Scientist: The target is CysL, an HTH-type transcriptional regulator from Burkholderiaceae: MMTPLNWDLCRTFLAVLTEGSLSGAARALGITQPTVGRHIASLEAVLGQTLFTRSQTGLLPTDAAASLRVVTRV

The starting antibody Fv, numbered sequentially along each chain, is: VH: QVQLQQSGPELVRPGVSVKISCKGSGYTIKYWGMHWVKQSHAESLEWIGVINASLDWTNYNQKFKDKATMTVDISSSTAYLELARLTSEDSAIYYCARVDAPSRSFLYWGQGTLVTVSS VL: DIVMTQTPKFLLVSAGDKVTITCKASQSVSNLLTWYQQKPGQSPKLLIYYASNRHTGVPDRFTGSGYGTDFTFTISTVQAEDLAVYFCQQRSSSPLTFGGGTKVEIK

Colleague: Every structure and binding outcome here comes from computation rather than experiment.

Scientist: What happens with heavy-chain S54F + V99I + light-chain L96F?

Colleague: The candidate ranks far lower than the start. Heavy-chain Val99 sat against target Ala45 and Gly48, while the other two positions only grazed the target. Added bulk may crowd the interface, but no reliable pose emerges to show where.

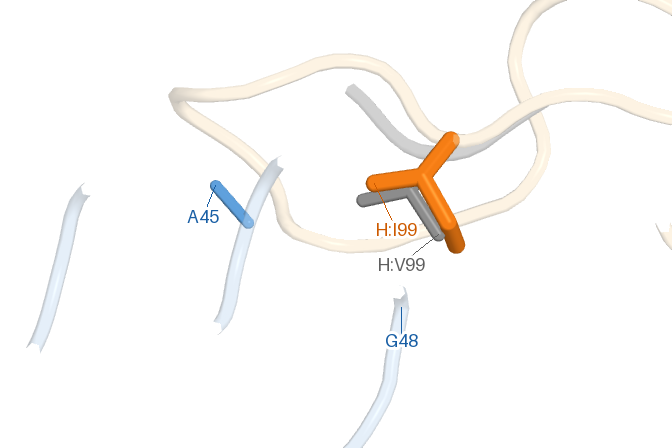
Heavy-chain V99I by target Ala45 and Gly48, with the old side chain gray, the new one orange and target residues blue. Dashes in these pictures mark polar contacts in a single prediction; only those that persist from model to model count as bonds in the text.

Scientist: And heavy-chain L55I + A101S + light-chain S94H?

Colleague: These are predicted to diminish binding sharply. Of the original residues, only heavy-chain Leu55 made firm contact, with target Leu5. The new pose is too uncertain to explain the drop, so the starting design remains the current lead.

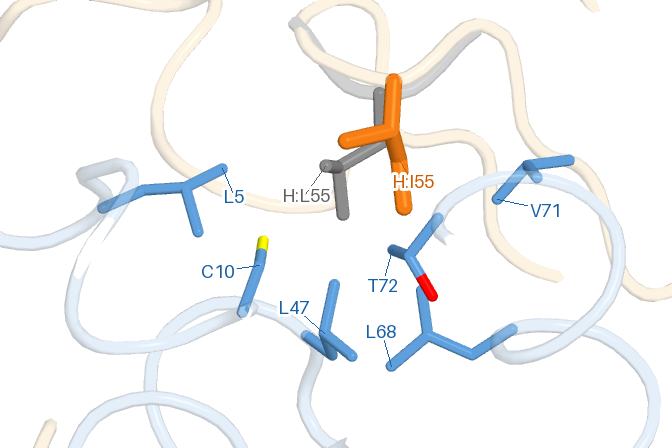
Heavy-chain L55I, overlaid on the earlier pose, near target Leu5, Cys10 and Leu47.

Scientist: What about heavy-chain N52L?

Colleague: It ranks higher and becomes the current lead. Asn52 lay against target Leu47; leucine keeps that contact and adds Leu5, while heavy-chain Leu55 gains target Cys10. A nonpolar side chain probably suits these leucines better than a polar amide.

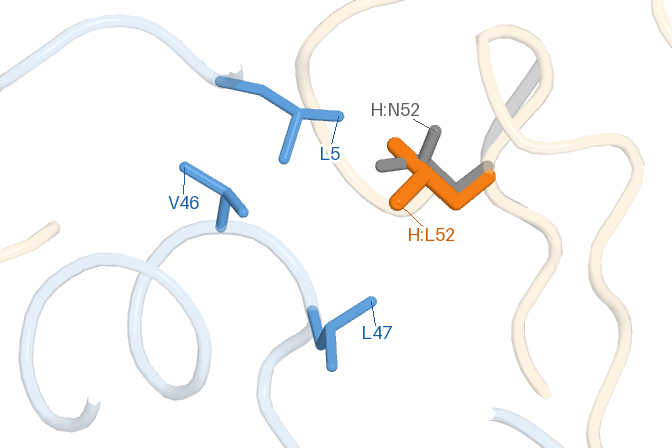
Heavy-chain N52L beside target Leu5, Val46 and Leu47.

Scientist: How does heavy-chain L55A fare?

Colleague: It ranks far below the current lead. Leu55 rested against target Leu5 and Cys10, whereas alanine merely brushes Leu5 and Val71. A methyl group seems too short to cover this hydrophobic patch.

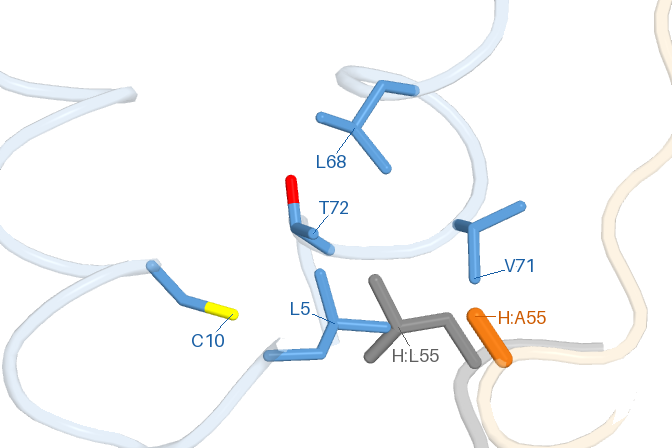
Heavy-chain L55A near target Leu5, Cys10 and Val71.

Scientist: And heavy-chain A101T + R104G + light-chain R91Y?

Colleague: Predicted binding falls steeply. Heavy-chain Gly104 gives up arginine's salt bridge to target Glu44 and hydrogen bond to Thr50, and heavy-chain Thr101 loses target Met2. Light-chain Tyr91 keeps its backbone bond to target Thr50 but drops the bond to Gly48. Any of these losses could contribute.

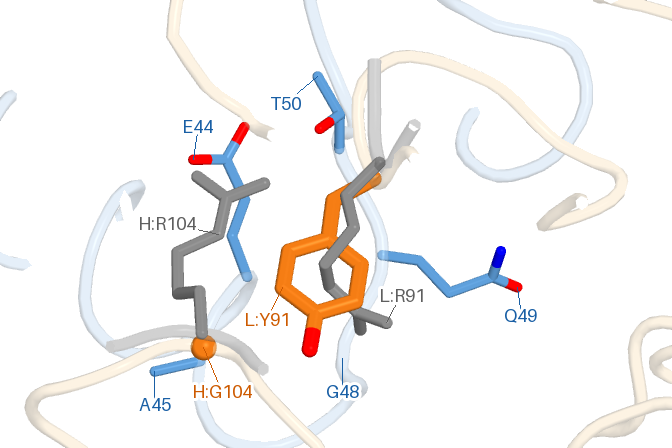
Heavy-chain R104G + light-chain R91Y near target Glu44, Gly48 and Thr50.

Scientist: What does heavy-chain S54F do alone?

Colleague: It is predicted to boost binding, and joins N52L in the current lead. Serine hardly reached target Leu5, but the phenyl ring lies against Leu5, Asn6 and Trp7, plausibly burying more nonpolar surface. Its earlier appearance came with other mutations and without Leu52, so a combination's result need not hold for each member.

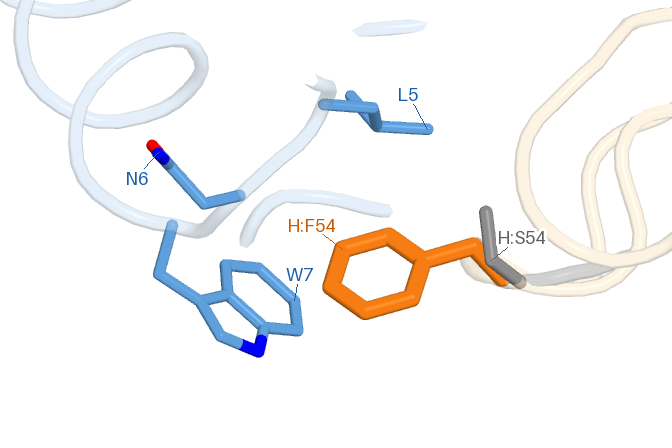
Heavy-chain S54F beside target Leu5, Asn6 and Trp7.

Scientist: What about heavy-chain L55Q + V99I + light-chain L32F?

Colleague: That candidate ranks lower. Heavy-chain Gln55 reaches target Arg73 and hydrogen-bonds to its backbone, but gives up Trp7. The other mutated positions keep their contacts, while light-chain Arg91 loses its bond to target Gly48. The new polar bond may not repay those losses.

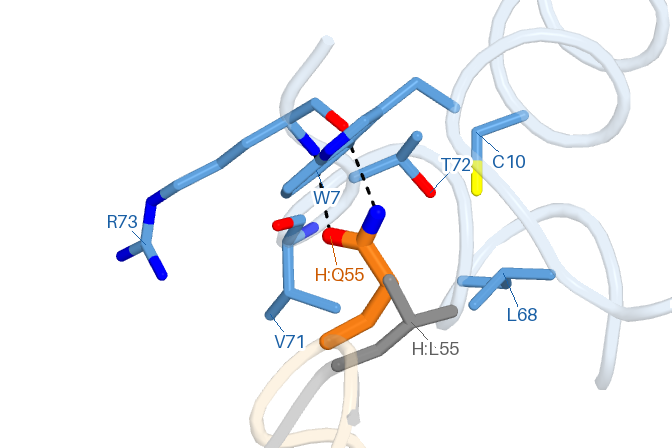
Heavy-chain L55Q among target Trp7, Cys10, Thr72 and Arg73.

Scientist: And heavy-chain Y31W + A101F + light-chain S94G?

Colleague: Together they are predicted to diminish binding. Heavy-chain Trp31 still meets target Leu5, heavy-chain Phe101 adds target Ala45 to Met2, and light-chain Gly94 loses only a faint touch on target Gln49. The contacts don't explain the decline.

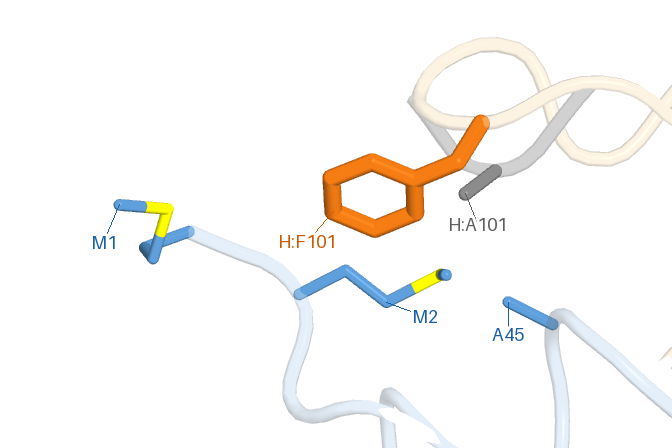
Heavy-chain A101F near target Met1, Met2 and Ala45.

Scientist: How about heavy-chain W47S + F54H + V99Y?

Colleague: The ranking drops a long way. Ser47 loses the framework tryptophan's contact with target Gln49, and His54 keeps target Leu5 but loses Asn6 and Trp7. Tyr99 meets target Gly48, as valine did. Removing two hydrophobic aromatics is a plausible cause, though neither change is isolated.

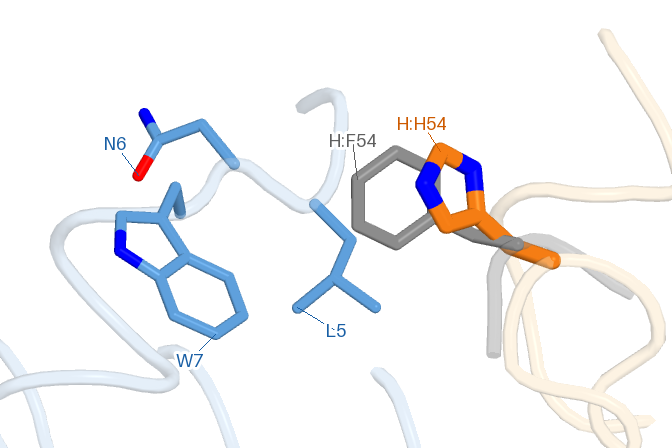
Heavy-chain F54H near target Leu5, Asn6 and Trp7.

Scientist: What comes of heavy-chain L52F?

Colleague: It ranks below the current lead. The ring keeps target Leu47 but trades Leu5 for Val46, and heavy-chain Tyr31 and Phe54 also lose target Leu5. The larger side chain appears to disturb its neighbors' fit.

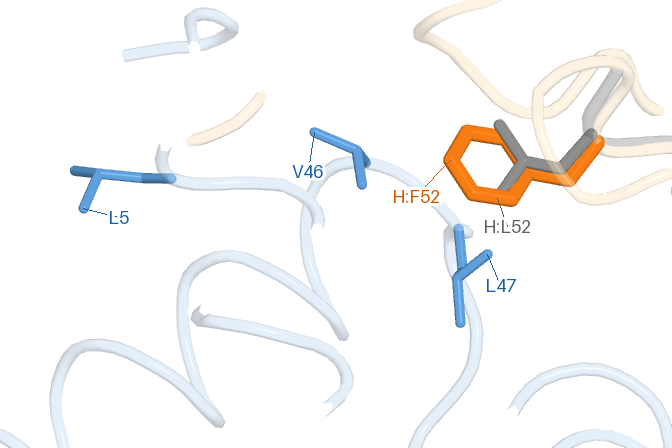
Heavy-chain L52F beside target Leu5, Val46 and Leu47.

Scientist: And heavy-chain A101Y?

Colleague: Predicted binding is about unchanged, so it isn't kept. Alanine touched target Met2, and tyrosine adds Met1 and Ala45. Contacts with a chain end, which is often flexible, may be worth little.

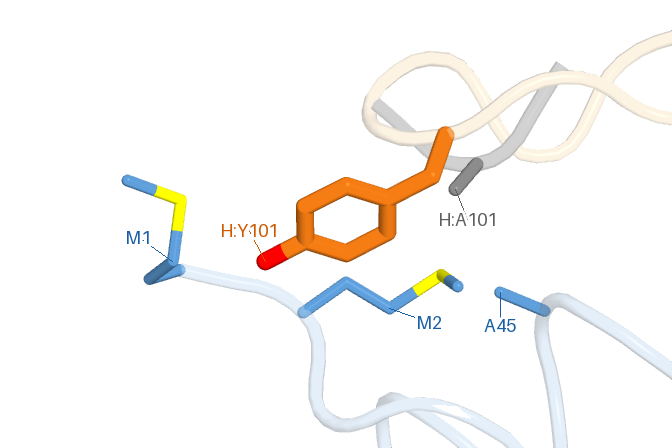
Heavy-chain A101Y near target Met1, Met2 and Ala45.

Scientist: What about light-chain S94A?

Colleague: It ranks about level, and the current lead stays. Both side chains only skim target Gln49, suggesting that the serine hydroxyl contributes little.

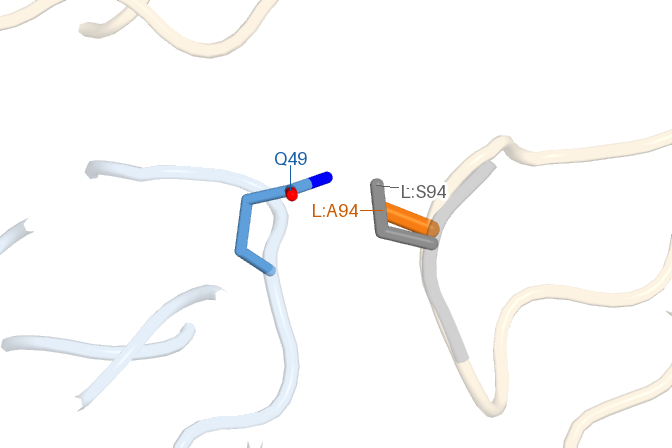
Light-chain S94A near target Gln49.

Scientist: And heavy-chain V99S + A101M + R104K?

Colleague: This set is predicted to boost binding, and all three enter the current lead. Where valine leaned on target Gly48, Ser99 hydrogen-bonds to the backbone of Ala45 and Gly48. Met101 contacts target Ala41 and Ala45 instead of Met2, and Lys104 preserves the salt bridge to target Glu44. A small hydroxyl could suit the exposed backbone at this helix end, but the credit belongs to the set.

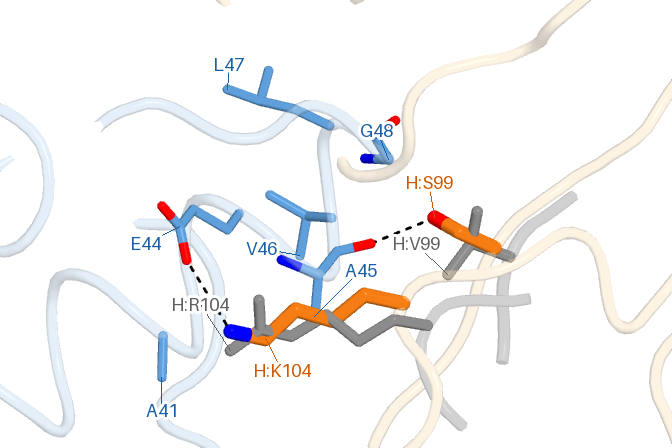
Heavy-chain R104K + V99S beside target Ala41, Glu44, Ala45 and Gly48.

Scientist: How does light-chain R91D do?

Colleague: It ranks much lower. The backbone bond to target Thr50 survives, but heavy-chain Ser99 loses its bond to target Gly48, and heavy-chain Met101 and Lys104 leave target Ala41. That lysine now meets target Gly48, Gln49 and Thr50. The new negative charge may pull it over, unsettling its loop.

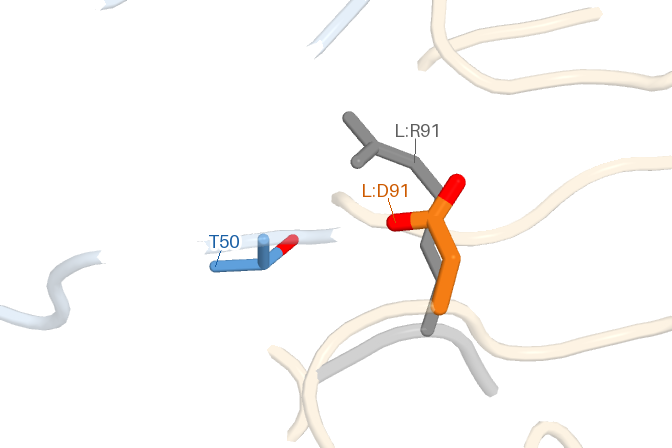
Light-chain R91D beside target Thr50.

Scientist: What about heavy-chain W47R + L55I + K104A?

Colleague: They are predicted to diminish binding. Arg47 replaces tryptophan's packing against target Gln49 with a hydrogen bond. However, Ile55 keeps only target Val71, losing Trp7, Cys10 and Thr72, and Ala104 cannot form the salt bridge to target Glu44. Those losses probably outweigh the gain.

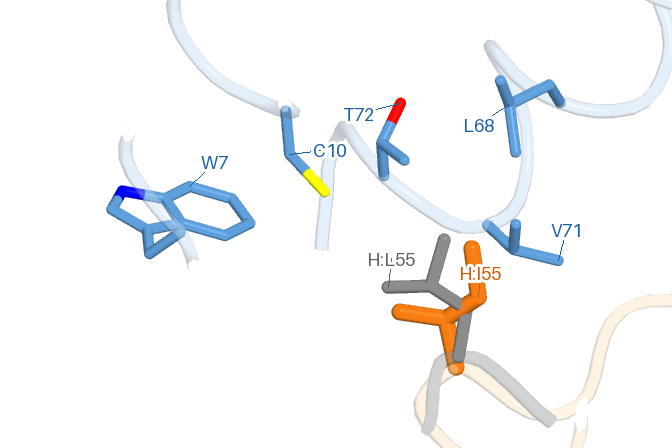
Heavy-chain L55I near target Trp7, Cys10, Val71 and Thr72.

Scientist: And heavy-chain Y31R + L55D + light-chain S94N?

Colleague: This candidate ranks far lower, with no dependable pose. Heavy-chain Tyr31 covered target Leu5, and heavy-chain Leu55 nestled among target Trp7, Cys10, Val71 and Thr72. Burying charges against such largely nonpolar surfaces is likely costly.

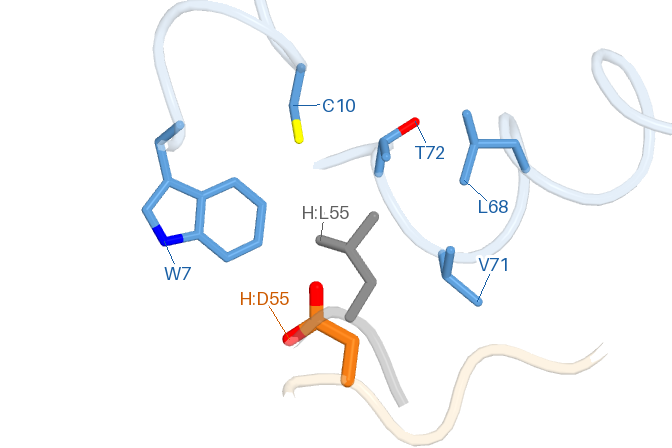
Heavy-chain L55D, overlaid on the earlier pose, among target Trp7, Cys10, Val71 and Thr72.

Scientist: What does heavy-chain L52W give?

Colleague: A large fall in predicted binding. Leucine fitted against target Leu5 and Leu47, while tryptophan yields no trustworthy pose. Together with the phenylalanine result, this suggests too little room for an aromatic ring.

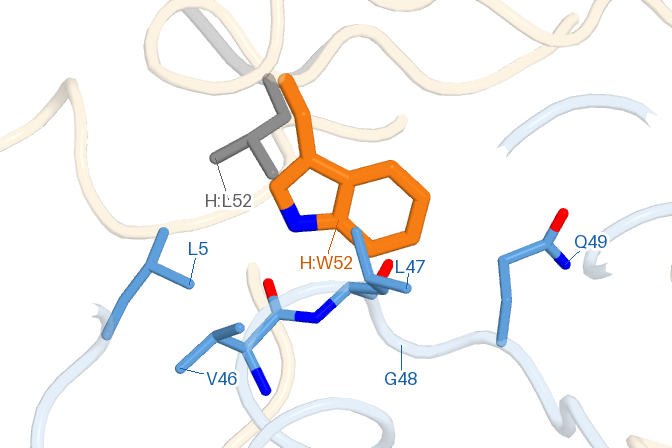
Heavy-chain L52W, overlaid on the earlier pose, near target Leu5, Val46 and Leu47.

Scientist: And heavy-chain F54A + K104R + light-chain R91Y?

Colleague: It ranks far beneath the current lead. Heavy-chain Ala54 loses target Asn6 and Trp7 and scarcely reaches Leu5, while heavy-chain Leu55 loses target Trp7 and Val71. Heavy-chain Arg104 retains the salt bridge to target Glu44, and light-chain Tyr91 the backbone bond to target Thr50. The missing phenyl ring is a likely contributor, though it isn't isolated here.

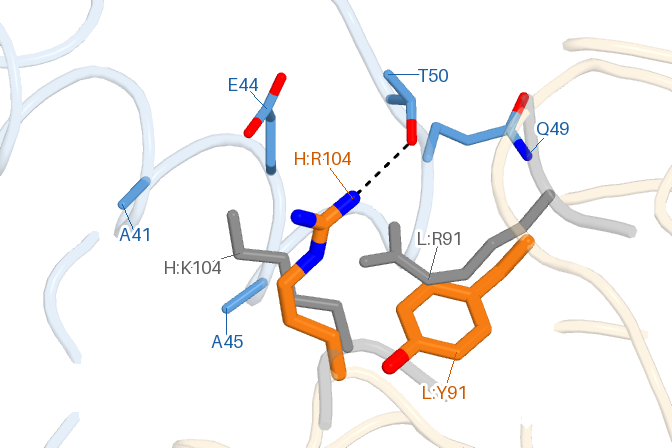
Heavy-chain K104R + light-chain R91Y near target Glu44, Ala45 and Thr50.

Scientist: Which design is best overall?

Colleague: The one carrying heavy-chain N52L + S54F + V99S + A101M + R104K. It ranks far higher than the start, with a confidently predicted interface: VH: QVQLQQSGPELVRPGVSVKISCKGSGYTIKYWGMHWVKQSHAESLEWIGVILAFLDWTNYNQKFKDKATMTVDISSSTAYLELARLTSEDSAIYYCARSDMPSKSFLYWGQGTLVTVSS VL: DIVMTQTPKFLLVSAGDKVTITCKASQSVSNLLTWYQQKPGQSPKLLIYYASNRHTGVPDRFTGSGYGTDFTFTISTVQAEDLAVYFCQQRSSSPLTFGGGTKVEIK

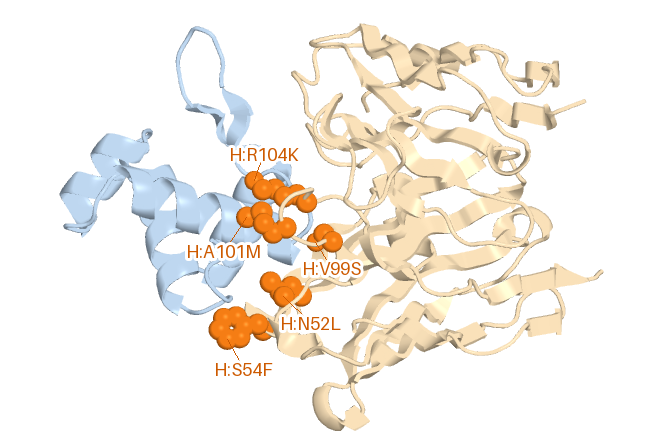
The whole final complex, with the target pale blue, the binder pale orange and side chains that differ from the start as orange spheres.

Scientist: So what does this target want from a binder?

Colleague: The predictions favor well-fitted hydrophobic side chains in heavy-chain CDR2: Leu52 against target Leu5 and Leu47, Phe54 against Leu5, Asn6 and Trp7, and Leu55 against Trp7, Cys10, Val71 and Thr72. Heavy-chain Trp57, never varied, covers target Leu47, Ser67, Leu68 and Val71.

Polar contacts hold the target's helix end and following loop. Heavy-chain Gly33, His35 and Ser99 hydrogen-bond to the target backbone from Ala45 to Gly48, and heavy-chain Asn59 to target Gln49, which also rests against heavy-chain Trp47. The favored CDR3 combines the small hydroxyl at heavy-chain 99 with Met101 over target Ala41 and Ala45, and a positive charge at heavy-chain 104 for target Glu44. Light-chain Arg91 is best retained, with its backbone bond to target Thr50.

The predictions argue against aromatics at heavy-chain 52, alanine at heavy-chain 55 and a negative charge at light-chain 91. Less certainly, since these came in combinations, they disfavor polar residues or isoleucine at heavy-chain 55, replacing heavy-chain Trp47 or Phe54, and removing the charge at heavy-chain 104.